Engineer: The starting design is a 79-residue minibinder against uracil-DNA glycosylase, a DNA repair enzyme, from Acidobacteriota.

Target: MLSDLNGSLAPKVFFVGEAPGRAGADRTRRPFFGDKSGDNFQLLLDSIGLDRENIFITSAVMCSPRSPTDANRKPTRSEIKNCSAYLKLVIDLIRPNVIATLGAVALEALALITYHEFRLKTHAGQSLFWNDARLIPLYHPSPQVIAAQRGMSLQLSHFQTLGKLIR

Starting binder: MDEFDEEEERILEDLLREMSELGPLKARHLVKTFKEYRAEIRKRFPNPDDREDYRRDIKAVAEIFRIIIRRYKEARRRQ

Co-folded model of the target and the binder:
């Protein structure tokens, strides 16, 4: 849902997540806040000195007010397709210079706006050009993803690259 | 019939007035973007039978614009 809690309208980084956080966002209404994924995300932001006041956070499943998503499940491909028009509008209005996706679903959602063939496994942590902006695909900061990576060091290194883009 | 056309024009006039308070570059960008989305919605719903869908989508887009404009105005006042 688009709200004041999404962050700055002149962001240094425009983050796109997969969907609103299941436990955190529902309890506090702040994206990536109040759960373990939010804790991990905060550590990553802190590692490059990026304040939440200088970012905008939204999700790939940002639908009209009339199409809410069940927060306890992954969005379907149909839900992602239906919501891409509103994500596109927000990107067109804000015109971010740097976009960062958090997870593969978010990266795929951007392809529905402007075609790309980027893959998380191949392109994570790399600075790419997309839709008149710099795009950096990032892994999702969930505890499950970080455990599969045996810690945060990979994502910390990717955030170092992000930090260099916004200087 | 013509009631919605008048409402749509009033919505546009209100948005344009609010946008002008943001400065000429931002106002031009927002106006251009709104007109592009309005044109796309008109292409999608060209017939009288589509009027309810057209109205729904125009109002949804306008609401997103109002939120964005309000946020820009609030940020300006803090400076």
């Amino acid at each position: 849902m688009l709200s004041d809690l999404n962050g700055s309208l002149a962001p240094k980084v425009f983050f796109v997540g997969e969907a609103p956080g299941r436990a955190g966002a529902d309890r506090t209404r702040r994206p990536f806040f109040g759960d373990k994924s939010g804790d991990n995300f905060q550590l990553l932001l802190d590692s490059i000195g990026l304040d939440r006041e200088n970012i905008f956070i939204t999700s790939a499943v940002m639908c009209s007010p009339r199409s809410p998503t069940d927060a306890n499940r992954k969005p379907t491909r149909s839900e992602i397709k239906n919501c891409s028009a509103y994500l596109k509008l927000v990107i067109d209005l804000i015109r971010p210079n740097v976009i960062a996706t958090l997870g593969a679903v978010a990266l795929e959602a951007l392809a529905l706006i402007t075609y790309h063939e980027f893959r998380l496994k191949t392109h994570a942590g790399q600075s790419l050009f997309w839709n008149d902006a710099r795009l950096i695909p990032l892994y999702h900061p969930s505890p499950q993803v970080i455990a599969a990576q045996r810690g945060m060091s990979l994502q910390l290194s990717h955030f170092q690259t992000l930090g260099k883009l916004i200087r | 019939m013509d009631e919605f056309d008048e409402e749509e024009e009033r919505i546009l006039e209100d948005l344009l007035r609010e946008m002008s308070e943001l400065g000429p570059l931002k106002a031009r960008h927002l106006v251009k973007t709104f007109k592009e989305y309005r044109a796309e919605i008109r292409k999608r719903f060209p017939n009288p039978d589509d009027r309810e869908d057209y109205r729904r989508d125009i109002k949804a887009v306008a609401e997103i614009f109002r939120i964005i404009i309000r946020r820009y105005k609030e940020a300006r006042r803090r400076q």

How does it sit?

Analyst: Its helices 2 and 3 cover a largely hydrophobic patch. From helix 3, V61, I64, F65, I67, I68 and Y72 lie across the target's L2, L9, Y86, L89 and L93, while R71 forms a salt bridge with target D4. From helix 2, H29 and Y37 hydrogen-bond around target D92. Every structure and outcome here is predicted by a model, with no binding measured. The best design so far serves as the template for each candidate.

Engineer: What does F65→A/Y72→W do in helix 3?

Analyst: Predicted affinity decreases, and the pose becomes uncertain. In the template, F65 covers target L89 and L93, and Y72 meets target L9. Alanine probably leaves a gap, though the bulkier tryptophan may also contribute.

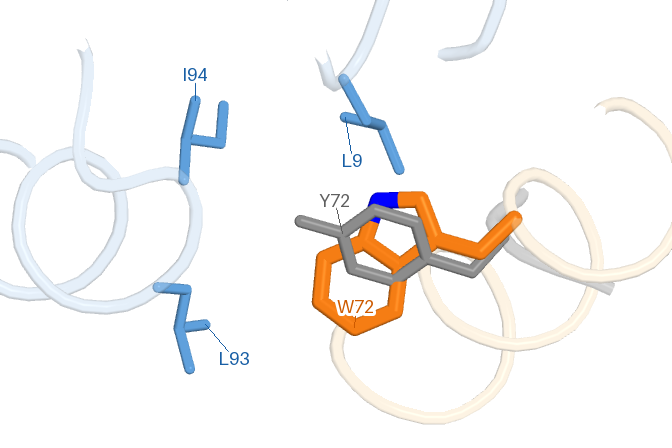
Y72→W overlaid on the template pose near target L9, L93 and I94, with the old side chain gray, the new orange and target residues blue. Dashes in these pictures mark polar contacts in a single prediction; the description keeps to bonds found in a majority of the models.

Engineer: And R56→Q/V61→A/I68→N, along the same helix?

Analyst: That candidate is inferior by the score, with no reliable placement. The original residues touch target R66, L89 and the L9/L93 pair, respectively. Shrinking valine and putting a polar amide among leucines could both weaken hydrophobic packing.

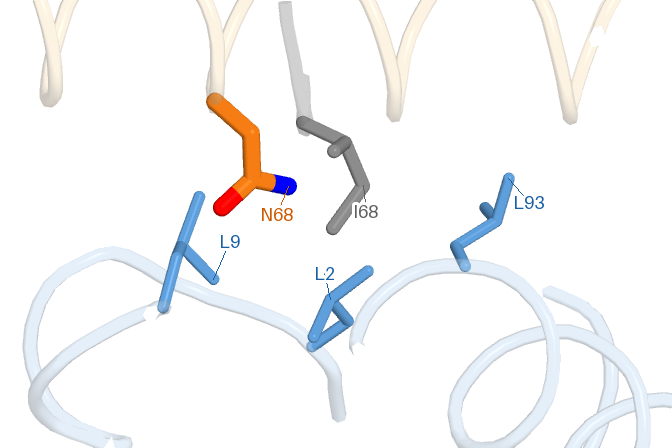
I68→N on the template pose beside target L2, L9 and L93.

Engineer: What about H29→D/I64→M/E74→S, spanning both helices?

Analyst: It is expected to reduce affinity, and the docking is unresolved. H29 hydrogen-bonds to target R95 and the D92 backbone, and I64 rests against target Y86 and L89. Disturbing either may outweigh removing E74's negative charge near target D4.

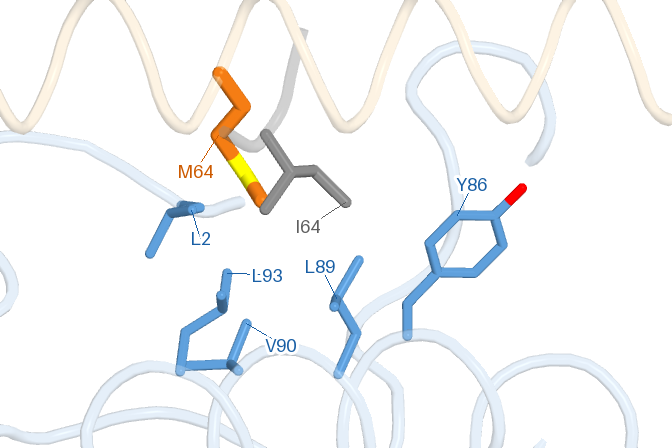
I64→M on the template pose among target Y86, L89, V90 and L93.

Engineer: Take A60→M alone, in helix 3.

Analyst: Predicted affinity falls. Alanine only grazes target Y86. Methionine may not fit in this template, but without a dependable pose that is a guess.

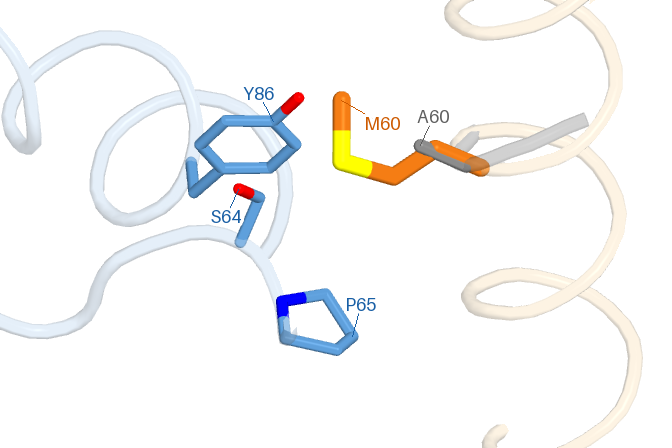
A60→M on the template pose near target S64, P65 and Y86.

Engineer: How does I68→L fare?

Analyst: It is inferior by the score, and its position is unclear. Isoleucine nestles against target L9 and L93. Leucine is similarly large and greasy, so branching appears to matter here.

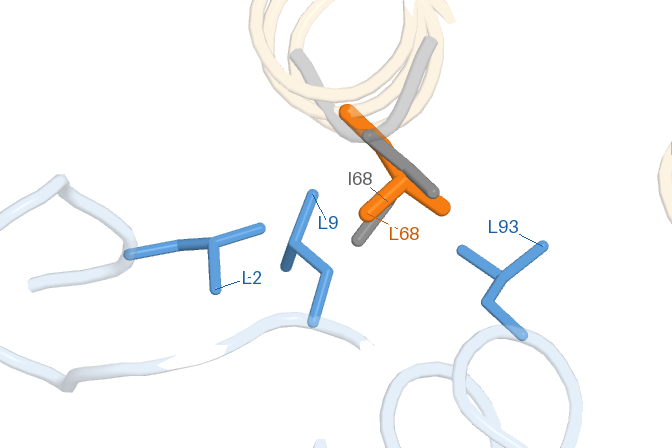
I68→L with target L2, L9 and L93.

Engineer: Consider Y37→K/V61→N/I64→L.

Analyst: Predicted affinity decreases, with no settled pose. All the original side chains touch target L89, and Y37 also hydrogen-bonds to its backbone and to target D92. Surrounding that leucine with more polar groups is plausibly costly.

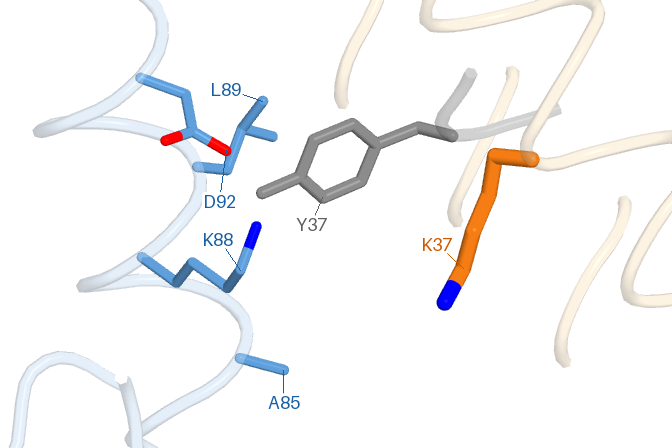
Y37→K on the template pose near target K88, L89 and D92.

Engineer: What happens with Y37→F/I68→W?

Analyst: The pair is expected to reduce affinity, and the model cannot place it reliably. Phenylalanine lacks the hydroxyl for bonding to target D92, while tryptophan may crowd target L9 and L93. Either could be responsible.

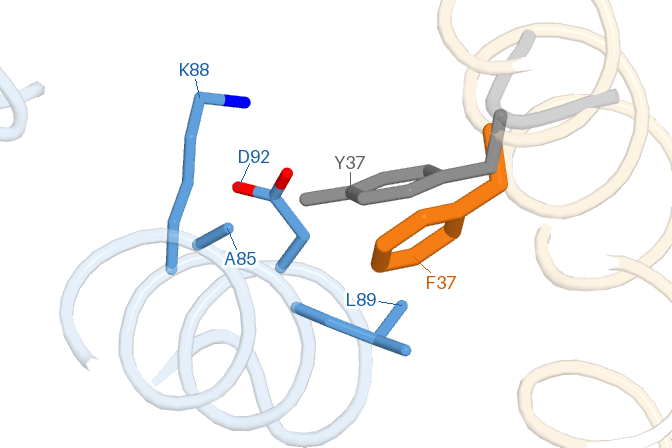
Y37→F on the template pose near target K88, L89 and D92.

Engineer: And Y37→H/F65→M/Y72→L?

Analyst: Predicted affinity is about unchanged, so the template stays. The binder docks differently: H37 leaves target L89 and D92 for N82 and Y86, hydrogen-bonding to the latter. M65 keeps only target L89, and residue 72 moves from target L9 to L93. That says little about each change in the original pose.

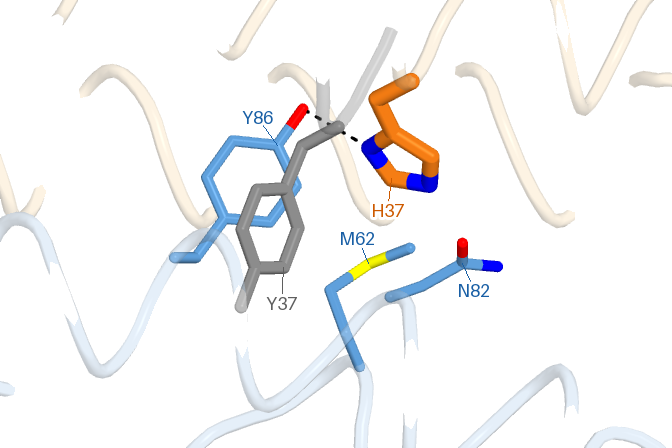
Y37→H near target M62, N82 and Y86, with the old binder overlaid on the new pose.

Engineer: What does R71→Q do in helix 3?

Analyst: It is inferior by the score, and the pose is doubtful. Besides its salt bridge, arginine hydrogen-bonds to the backbone of target S3 and G7 and leans on target L9. Shorter, neutral glutamine probably replaces neither the polar nor the nonpolar contacts well.

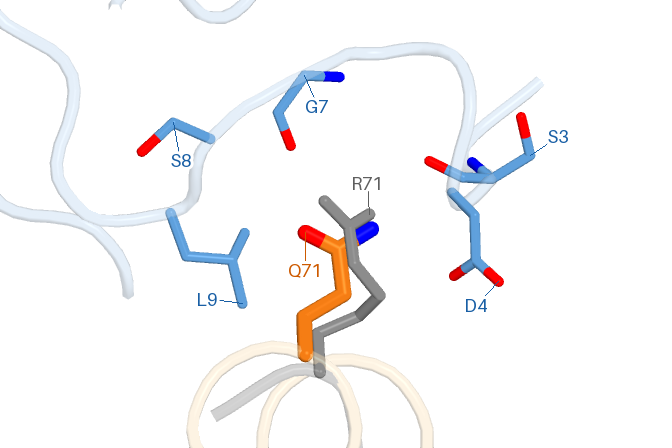
R71→Q on the template pose near target S3, D4, G7 and L9.

Engineer: How about H29→F/Y72→H?

Analyst: Predicted affinity drops sharply, leaving no trustworthy placement. Phenylalanine cannot make H29's hydrogen bonds to target D92 and R95, and histidine offers target L9 a smaller, more polar ring. Their shares of the loss are unknown.

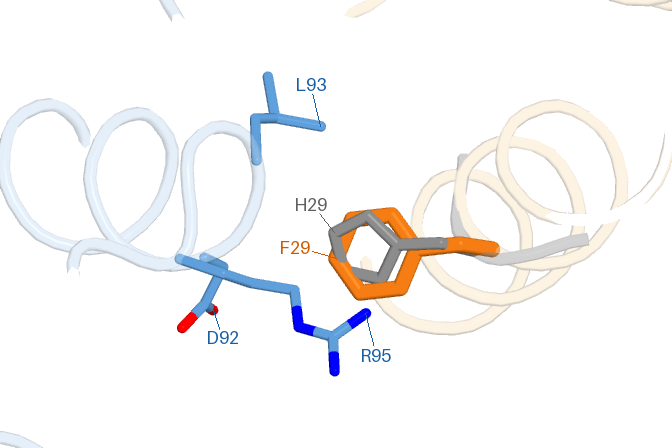
H29→F on the template pose beside target D92, L93 and R95.

Engineer: Suppose helix 3 gets F65→W/E74→A.

Analyst: That is expected to reduce affinity, and the arrangement is uncertain. Alanine removes a like charge near target D4, so I suspect tryptophan fits target L89 and L93 less well than phenylalanine, though neither change is isolated.

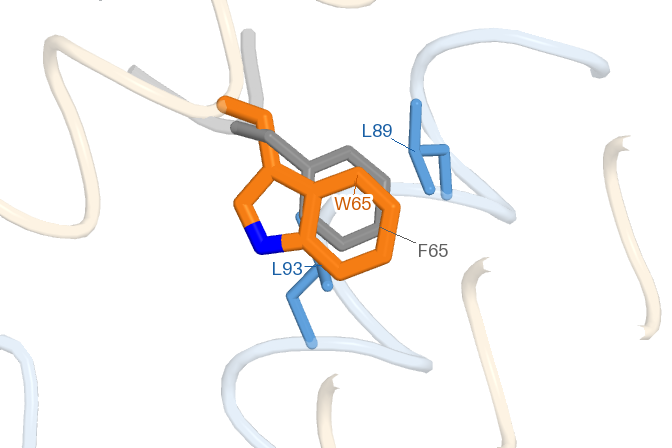
F65→W on the template pose against target L89 and L93.

Engineer: What about L30→K/Y37→H/I67→F?

Analyst: The candidate is inferior by the score and has no clear pose. Lysine puts charge where L30 brushes target L93, and phenylalanine enlarges the side chain facing target L2. Those changes obscure histidine's own effect near target L89 and D92.

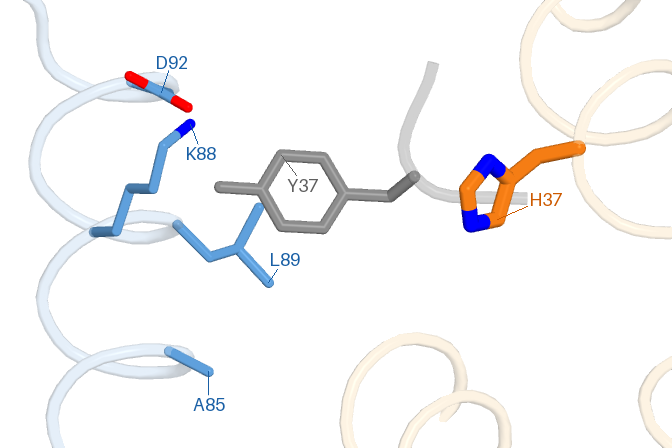
Y37→H on the template pose near target K88, L89 and D92.

Engineer: And L30→E/R56→L/I67→V?

Analyst: Predicted affinity decreases, with the placement in doubt. Again a charge arrives near target L93, while shorter side chains may lose reach toward target R66 and L2.

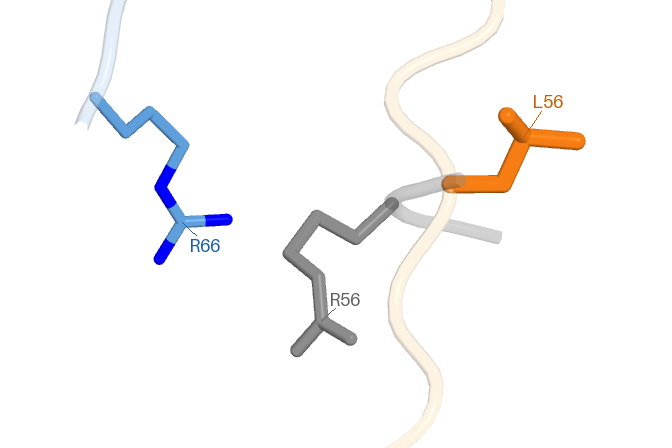
R56→L on the template pose beside target R66.

Engineer: How does L30→K/I64→V compare?

Analyst: It is inferior by the score, without a convincing pose. Valine offers target Y86 and L89 less surface than isoleucine. Charge at binder position 30 is also suspect, though it never appears alone.

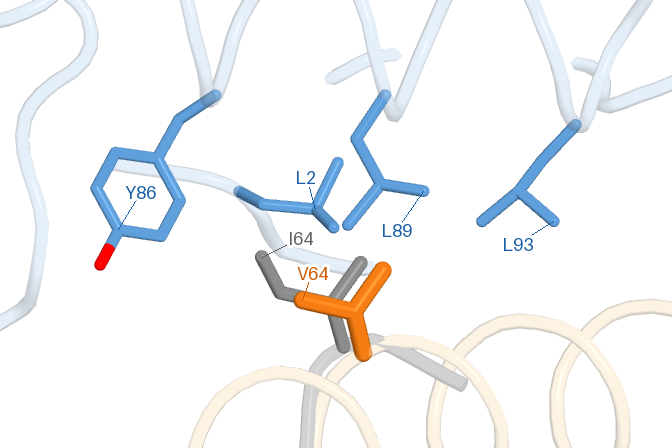
I64→V on the template pose among target L2, Y86, L89 and L93.

Engineer: What does Y37→H/R71→M do?

Analyst: Predicted affinity increases greatly, and this becomes the template. H37 keeps the hydrogen bond to target D92 and the contact with L89, loses the backbone bond, and adds target K88. M71 gives up arginine's salt bridge and hydrogen bonds but lies along target S3, D4 and L9. Binder I68 also reaches target L2. Methionine may suit this leucine-lined edge better than arginine or glutamine, but the gain belongs to the pair.

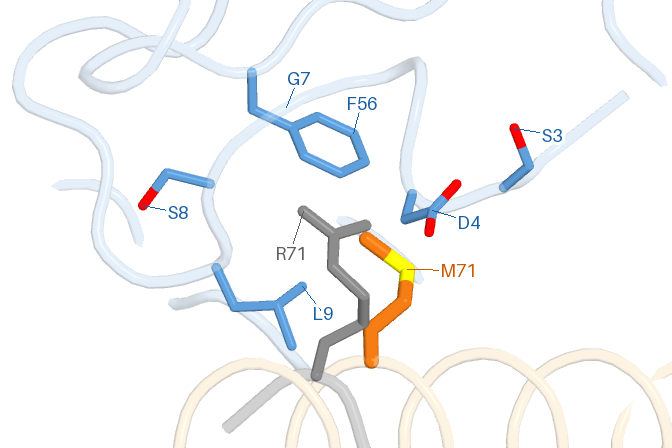
R71→M with target S3, D4, L9 and F56.

Engineer: On that template, what about V61→I in helix 3?

Analyst: It is superior by the score and is carried forward. Both side chains contact target L89, so no new partner explains the gain. The extra carbon presumably fills the space more snugly.

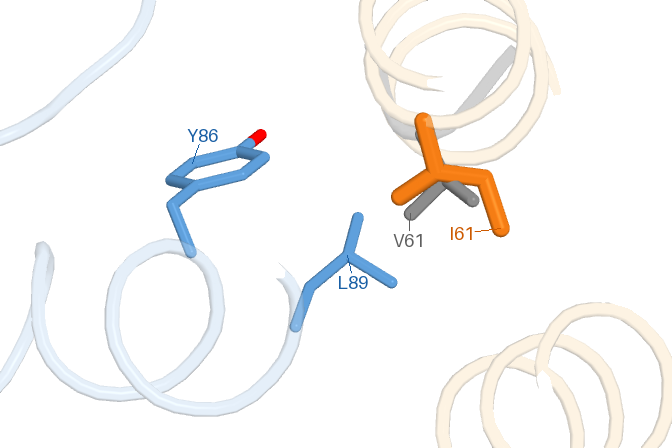
V61→I beside target Y86 and L89.

Engineer: And E18→M/I68→L/Y72→R, which includes helix 1?

Analyst: That is expected to reduce affinity substantially, so the template stands. The pose shifts: residue 68 keeps target L93 but trades L2 and L9 for F56, V90 and I94. Residue 72 leaves target L9 and hydrogen-bonds to the L93 backbone. Residue 18 has no lasting contact either way. Losing the grip on target L9 may be the cost.

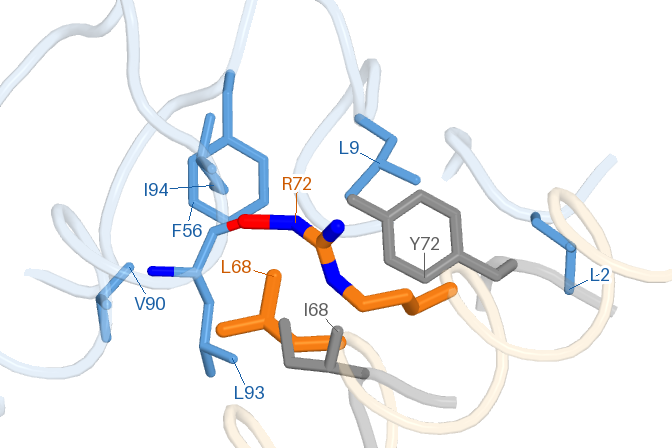
I68→L and Y72→R with target L9, F56, V90, L93 and I94.

Engineer: What about D57→S/A60→M/A75→E, all in helix 3?

Analyst: The combination is expected to enhance affinity and is kept. S57 hydrogen-bonds to target Y86, which aspartate only skimmed. Residue 60 extends from target Y86 to L2 and C63 as well. E75, where alanine had no steady contact, touches target L9 and hydrogen-bonds to its backbone.

Elsewhere, binder I61 gains target Y86, I64 gains target L2, and M71 swaps target S3 for F56, while I68 loses target L2. A60→M alone is inferior on the starting design, so its value seems to depend on context, perhaps the smaller neighbor at 57.

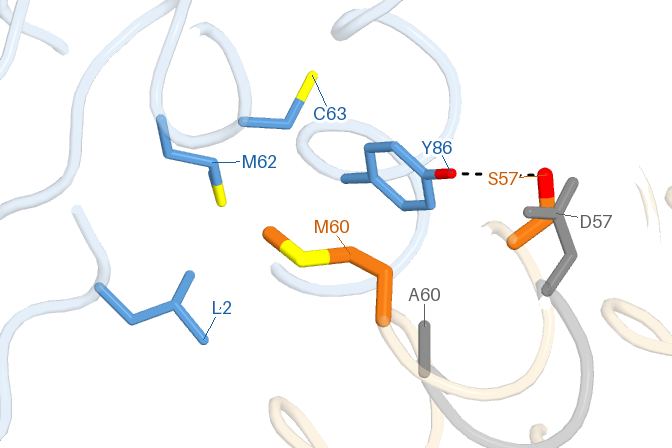
A60→M and D57→S with target L2, M62, C63 and Y86.

Engineer: Which design is best overall?

Analyst: That one, carrying Y37→H/D57→S/A60→M/V61→I/R71→M/A75→E. It is far superior to the start by the score, with a confidently predicted interface.

Final binder: MDEFDEEEERILEDLLREMSELGPLKARHLVKTFKEHRAEIRKRFPNPDDREDYRRSIKMIAEIFRIIIRMYKEERRRQ

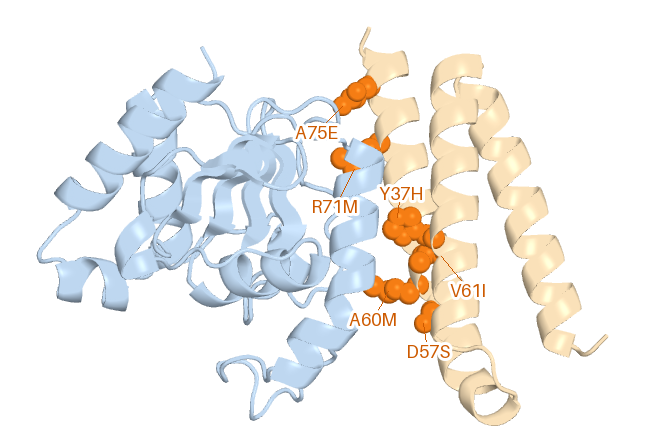
The final complex, with the target pale blue, the binder pale orange and changed side chains as orange spheres.

Engineer: What does this target want from a binder?

Analyst: The predictions favor a closely fitted hydrophobic face over target L2, L9, Y86, L89 and L93. On the binder, that means isoleucine at 61, 64, 67 and 68, phenylalanine at 65, tyrosine at 72 and, with their accompanying changes, methionine at 60 and 71. Around the rim they favor hydrogen-bonding groups: H29 and H37 toward target D92, S57 toward target Y86, and E75 toward the target L9 backbone. Binder T33 adds contact with target L93, and R70 now supplies the salt bridge to target D4.

They disfavor leucine at binder position 68 and glutamine at 71. Less certainly, since the changes come in groups, they argue against charge at 30, replacing H29, and shrunken, polar or tryptophan-sized side chains in the hydrophobic core.